The target is a glutaredoxin domain-containing protein from Synechococcus phage S-CAM7.

Target sequence: MFTVYSKVNCKYCEAIEKVFSMKNIEYKKNLLNVDYTREDFIEKFGEQGTFPKVLNENGDLIGGAKETVQYLRDNHLV

Starting nanobody, numbered sequentially along the chain: QVQLVESGGGLVQAGASLRLSCAASGSISNSPFDIMGWYRQAPGKQRELVAAILIYDGGTNYADSVKGRFTISRDRAKNMVYLQMNSLKPEDTAVYYCNFDYDSGDDFEDSWGQGTQVTVSS

The predicted pose of the binder on its target:
């Protein structure tokens, strides 16, 4: 199961979620200040990290929304 | 801005088929997040999603009421999206609208077609 670290009012958070839904890919959504804190985010991804952050099924960081689309293509998840 | 032109609507008997077409033109960036699709609205009802497709790689989504009967497809070279509607029923009667939800660079934008009437008689 993929994991998406998201926040409210995030253009590309919503975009990658739409892609996962359109491809019938299961994912877990973690929402900033609901499921995790800003401090948790900094600890995992660094202070300069941007949204979203997407983890693969093994918990490895893929990157943001565009990197995730490329990952799906490279791993035949079209 | 993206402009949409629909075609292919009409009056048919129950059990017949129709093919709707939607041509997109204007500033198309070919973002991997661009979604085109079809919505419909029957009199006195809210507009509902019928089918949508990710233009970049062809992922699709269908309303339960049309699964197995309708097929959405795209032609990326022509910026066209099609809705093949088979085994039409009177309850499919509605105005069908093409939609393009696209990455404009600053935000996601929606463009809508003018609508095309589909009428299915029993």
């Amino acid at each position: 199961m993929f994991t998406v670290y998201s926040k409210v009012n995030c253009k590309y958070c919503e975009a990658i979620e739409k892609v996962f839904s359109m491809k019938n890919i299961e994912y877990k959504k973690n929402l900033l200040n609901v499921d995790y804190t800003r401090e948790d985010f900094i600890e995992k991804f660094g202070e300069q990290g941007t949204f979203p952050k997407v983890l693969n099924e093994n918990g490895d960081l893929i990157g943001g929304a565009k990197e995730t689309v490329q990952y799906l293509r490279d791993n035949h998840l079209v | 801005q993206v402009q949409l032109v629909e075609s292919g609507g009409g009056l048919v008997q129950a059990g017949a088929s129709l093919r709707l077409s939607c041509a997109a033109s204007g500033s198309i960036s070919n973002s991997p997040f661009d979604i085109m699709g079809w919505y419909r609205q029957a009199p006195g009802k809210q507009r509902e999603l019928v089918a949508a497709i990710l233009i970049y790689d062809g992922g699709t989504n269908y309303a339960d009421s049309v699964k197995g009967r309708f097929t959405i497809s795209r032609d990326r070279a022509k910026n066209m999206v099609y809705l093949q509607m088979n085994s039409l029923k009177p309850e499919d009667t509605a105005v069908y609208y093409c939609n393009f939800d696209y990455d404009s660079g600053d935000d996601f934008e929606d463009s809508w077609g003018q609508g095309t009437q589909v009428t299915v008689s029993s």

All structures and binding outcomes here are computed predictions, not measurements.

The first mutant has isoleucine in place of Phe108, a CDR3 residue lying against the target's Lys11, Tyr12 and Ala15. It is predicted to be stickier toward the target and becomes the working design. Ile108 keeps those partners, while the binder's Phe33, Asp57 and Asp103 add contacts with the target's Ile16, Lys23 and Tyr12, respectively. The smaller side chain may let the interface settle closer.

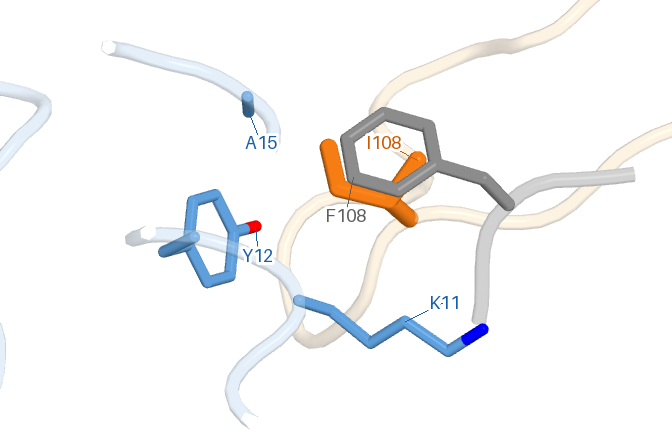
Isoleucine in place of Phe108 beside the target's Lys11, Tyr12 and Ala15, with the old side chain gray, the new one orange and target residues blue. Each close-up shows one of several predicted models, with close polar atoms joined by dashes; the text follows the consensus of the predictions, so the two can differ.

The next mutant carries phenylalanine in place of Ala52 and methionine in place of Gly59, both in CDR2. Both original residues graze the target's Met22, and Gly59 also Lys23. The binder is now expected to bind far less readily. No reliable complex emerges, perhaps because the added bulk does not fit.

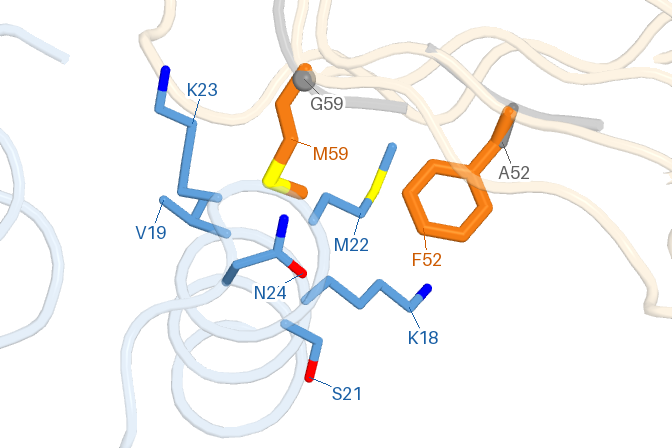
Phe52 and Met59, overlaid on the earlier design's pose, near the target's Met22 and Lys23.

Valine in place of Ala52 is paired with glutamine in place of Asp103, which rests against the target's Tyr12 and hydrogen-bonds to it. The pair sharply reduces predicted binding. The binder's placement becomes uncertain, and either crowding at 52 or the lost charge at 103 could be responsible.

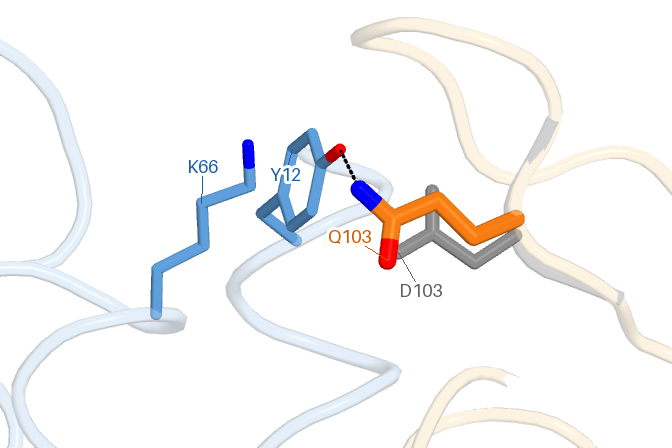
Glutamine in place of Asp103, with the target's Tyr12 and Lys66.

Glutamine in place of Ile35 alters a CDR1 residue that lies against the target's Lys18 and Met22. The prediction is a much worse binder, with no dependable binding mode. A polar amide is probably a poor partner for methionine and the hydrocarbon stem of lysine.

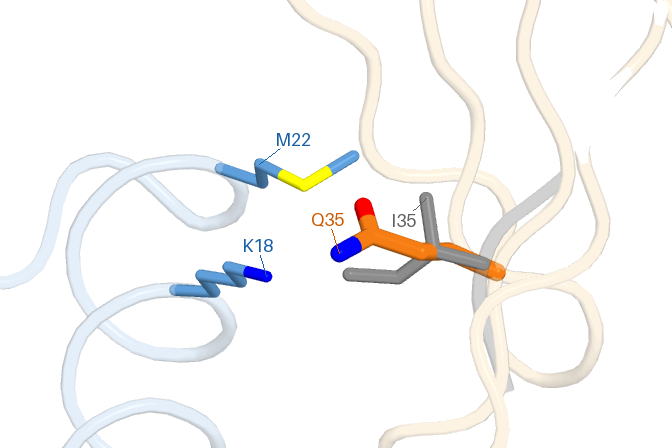
Gln35, overlaid on the earlier design's pose, with the target's Lys18 and Met22.

Aspartate in place of Gly59 puts a charge where the binder only skims the target's Met22 and Lys23. The substitution is predicted to be about neutral for binding and is not retained. Asp59 forms a salt bridge with Lys23, while the binder's Asp57 loses its packing there and gains a salt bridge with the target's Arg73. The gains and losses may cancel.

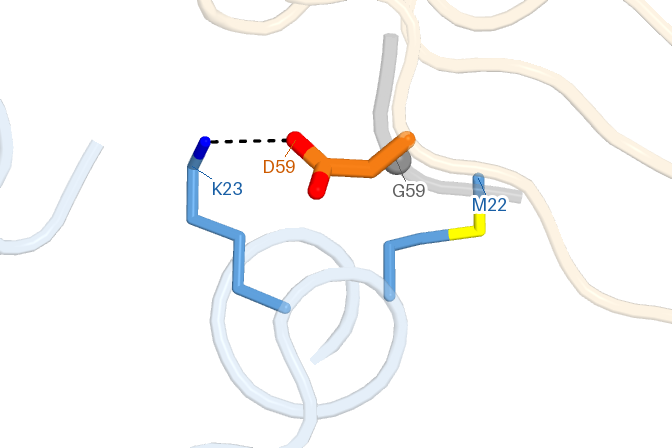
Aspartate in place of Gly59, with the target's Met22 and Lys23.

Another mutant has asparagine in place of Leu54 and threonine in place of Gly59. Leu54, in CDR2, covers the target's Val19, Met22 and Lys23. This binder is modelled to grip the target far worse. Thr59 meets Met22 and hydrogen-bonds to Lys23, but Asn54 keeps only a faint contact with Met22, and the binder's Asp57 loses its packing against Lys23. Lost hydrophobic cover is a likely cause, though it is not tested alone.

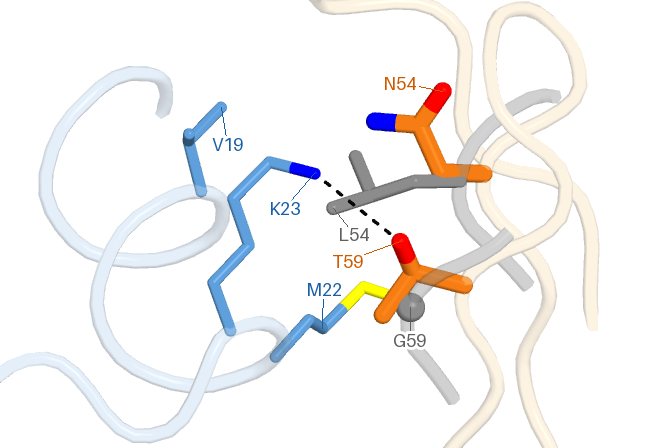
Asn54 and Thr59, with the target's Val19, Met22 and Lys23.

Leucine in place of Ile53 comes with lysine in place of Asp107. Ile53 brushes the target's Met22, and Asp107 makes a backbone hydrogen bond with its Tyr12. Together the substitutions make the binder much less sticky in the prediction, and its position is unresolved. Repulsion from the target's nearby Lys11 is plausible, but Leu53 may contribute.

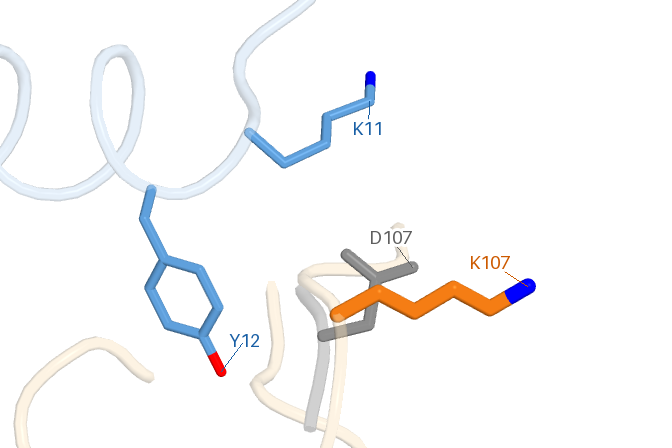
Lysine in place of Asp107, with the target's Lys11 and Tyr12.

Phenylalanine in place of Asp57 is combined with aspartate in place of Gly59. Asp57 lies along the target's Lys23 and forms a salt bridge with it, whereas Gly59 hardly reaches it. The binder is now predicted to bind more readily, and both substitutions enter the working design. Phe57 contacts the target's Lys23 and Val78, and Asp59 takes over the salt bridge, although the binder's Phe33 loses contact with the target's Tyr12. Since Asp59 alone is neutral, the gain probably comes from the ring's nonpolar contacts, perhaps aided by the relocated charge.

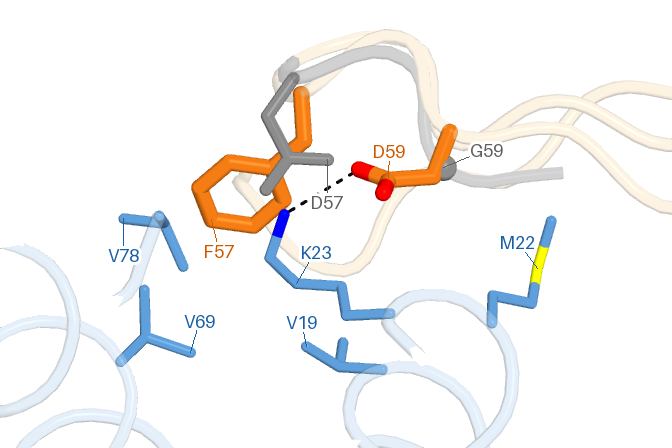
Phe57 and Asp59, with the target's Val19, Met22, Lys23, Val69 and Val78.

The following mutant has glutamate in place of Leu54, which contacts the target's Val19 and Met22, and lysine in place of Asp101, the salt-bridge partner of its Lys18. Computed binding falls steeply relative to the working design. No credible complex is found. A charge on the hydrophobic patch and a lysine facing another lysine could each explain this.

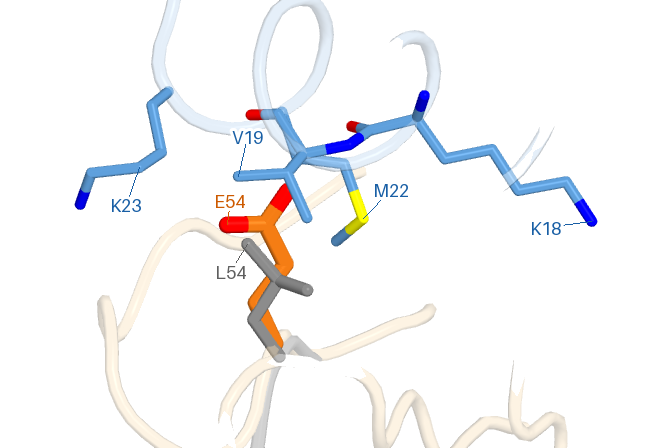
Glu54, overlaid on the earlier design's pose, with the target's Lys18, Val19, Met22 and Lys23.

Asparagine in place of Phe57 removes the ring that sits against the target's Lys23 and Val78. The result is a far worse predicted binder that cannot be placed reliably. Asparagine offers neither phenylalanine's nonpolar surface nor the earlier aspartate's charge, which may explain the loss.

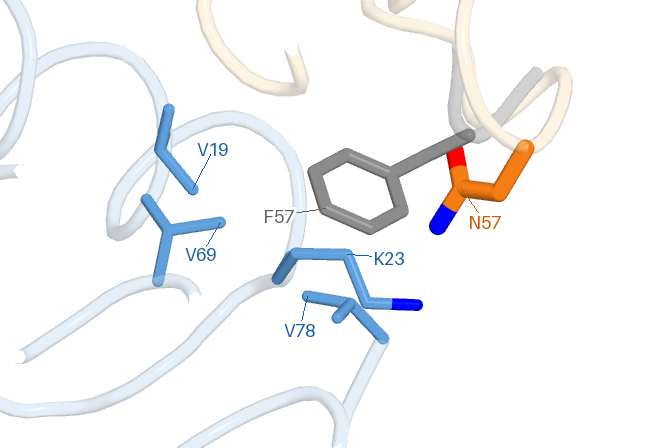
Asparagine in place of Phe57, with the target's Val19, Lys23, Val69 and Val78.

Tryptophan in place of Ile53, at the fringe of the target's Met22, accompanies glutamate in place of Phe57, beside its Lys23 and Val78. The combination is predicted to be strongly unfavorable for binding, and no trustworthy arrangement results. Losing the ring probably matters, and the bulky tryptophan could also distort CDR2.

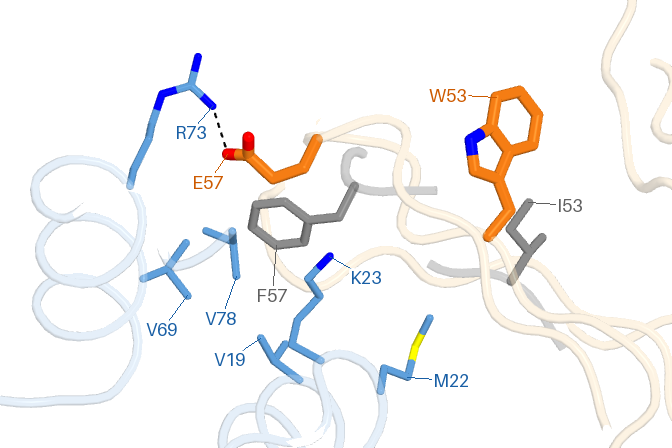
Trp53 and Glu57, with the target's Val19, Met22, Lys23, Val69, Arg73 and Val78.

Lysine in place of Tyr56 is tested with tyrosine in place of Gly105. Tyr56 leans on the target's Arg73 and hydrogen-bonds to it, while Gly105 lightly touches its Tyr12 and Lys66. The modelled grip is much worse. Tyr105 makes a backbone hydrogen bond with Tyr12, and the binder's Phe33 regains contact there, but Lys56 sits close to Arg73. Repulsion between these positive charges may outweigh the gains.

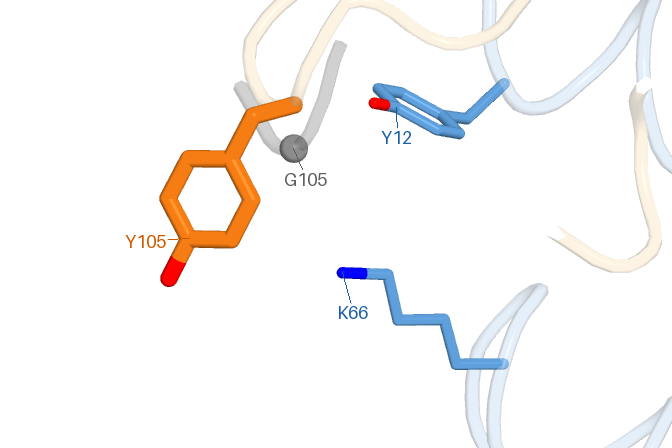
Tyrosine in place of Gly105, with the target's Tyr12 and Lys66.

Valine in place of Ile35 and proline in place of Phe57 shrink the residues facing the target's Lys18 and Met22, and its Lys23 and Val78, respectively. They leave the binder far less sticky in the model. Val35 keeps its partners, and the binder's Phe33 and Asp107 gain contacts with the target's Tyr12 and Lys11, but Pro57 retains only Val78. Lost Lys23 contact or a constrained backbone may be responsible, though Val35 cannot be excluded.

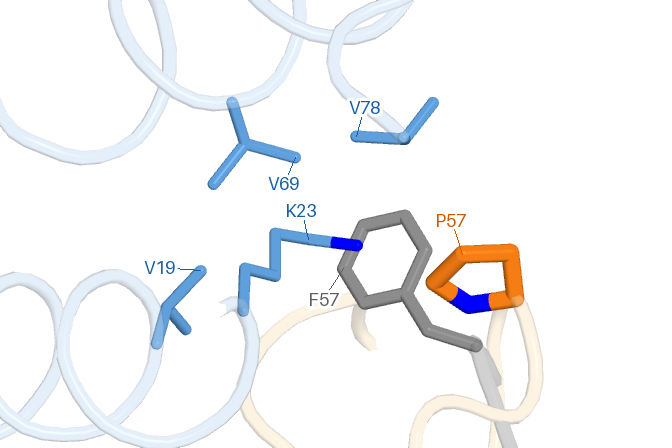
Proline in place of Phe57, with the target's Val19, Lys23, Val69 and Val78.

One mutant has serine in place of both Asp103, which hydrogen-bonds to the target's Tyr12, and Gly105, which skirts Tyr12 and Lys66. It is expected to bind much less readily. Ser103 scarcely reaches Tyr12, and Ser105 makes no stable contact. The binder's Ala52 moves against the target's Met22, while Phe57 loses the target's Lys23. Weaker anchoring of CDR3 may shift the whole binder.

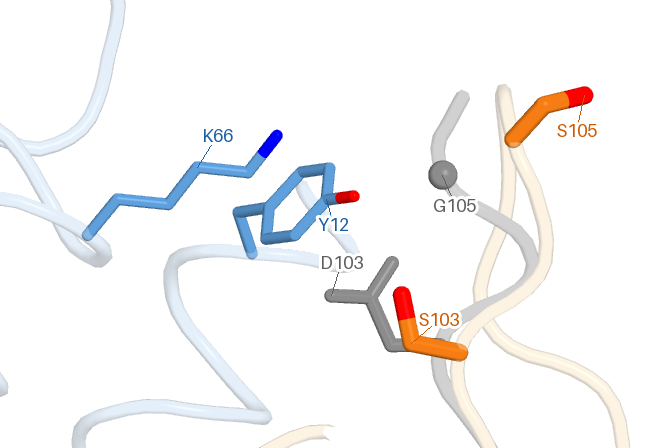
Ser103 and Ser105, with the target's Tyr12 and Lys66.

Asparagine in place of Phe57, the neighbor of the target's Lys23 and Val78, recurs with glutamate in place of Asp107, whose backbone bonds to its Tyr12. Predicted binding is greatly reduced. Asn57 only grazes Lys23, and Glu107 only grazes the target's Lys11 and Tyr12. The binder's Ala52 gains contact with the target's Met22, but Phe33 loses the target's Ile16. Asn57 alone causes a large loss, so the effect of Glu107 is unclear.

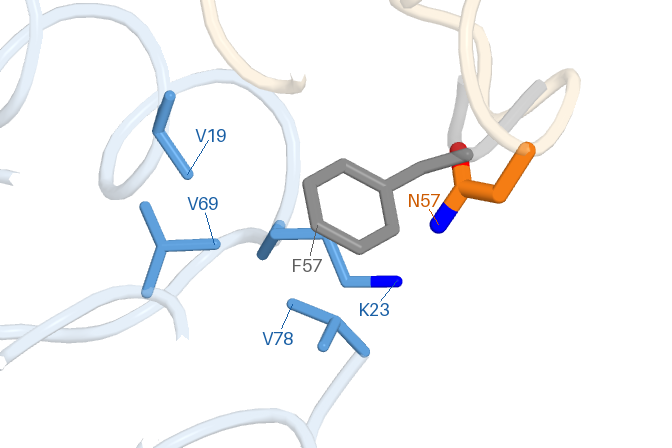
Asparagine in place of Phe57, with the target's Val19, Lys23, Val69 and Val78.

Glutamate in place of Asp103, the partner of the target's Tyr12, is joined by phenylalanine in place of Ile108, which contacts its Lys11, Tyr12 and Ala15. The prediction is a better binder, and both substitutions are kept. Glu103 preserves the Tyr12 contacts and adds a salt bridge with the target's Lys66, as does the binder's Asp106. Phe108 has the same partners as isoleucine, while the binder's Phe33 and Phe57 gain the target's Tyr12 and Arg73, respectively. Glutamate's longer reach is a plausible explanation, since isoleucine was earlier preferred at 108, but the substitutions are not separated.

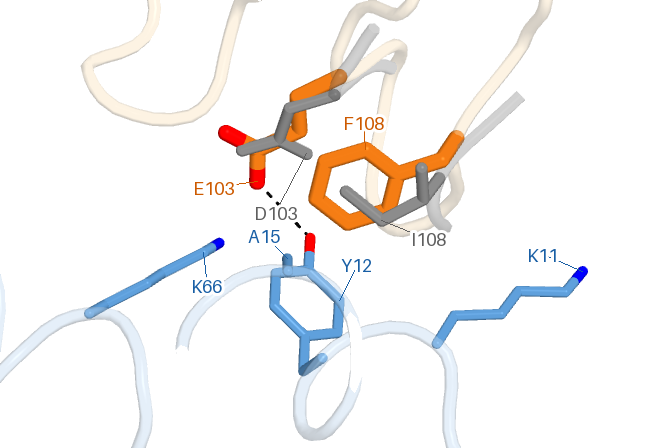
Glu103 and Phe108, with the target's Lys11, Tyr12, Ala15 and Lys66.

This mutant is the best overall. It differs from the start by Phe57, Asp59 and Glu103, has a confidently modelled interface and is predicted to bind far better.

Final sequence: QVQLVESGGGLVQAGASLRLSCAASGSISNSPFDIMGWYRQAPGKQRELVAAILIYFGDTNYADSVKGRFTISRDRAKNMVYLQMNSLKPEDTAVYYCNFDYESGDDFEDSWGQGTQVTVSS

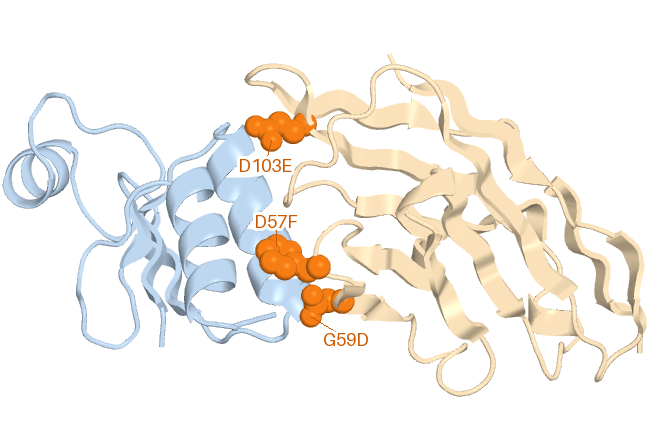
The final complex, with the target pale blue, the binder pale orange and side chains that differ from the start as orange spheres.

The predictions favor a binder that covers this target's nonpolar helical surface and offers acidic partners to the surrounding lysines. The binder's Phe33, never varied, spans the target's Tyr12, Ala15, Ile16, Val19, Ala65, Lys66 and Val69. Hydrophobic side chains appear to suit binder positions 35 and 54, against the target's Met22, and 108, where isoleucine or phenylalanine fits. Aromatic rings are favored at binder position 57, against the target's Lys23, Arg73 and Val78, and apparently at 56, against Arg73. Around this core, the binder's Asp59 pairs with the target's Lys23, Asp101 with Lys18, Glu103 and Asp106 with Lys66, and Asp107 with Lys11, although an added salt bridge alone need not help.

The predictions most clearly disfavor neutral polar amides at binder positions 35 and 57. Evidence from paired substitutions also argues against polar residues at 54, added bulk at 52, loss of the acid at 103, and lysine at 56, 101 or 107, where it would face the target's own positive charges.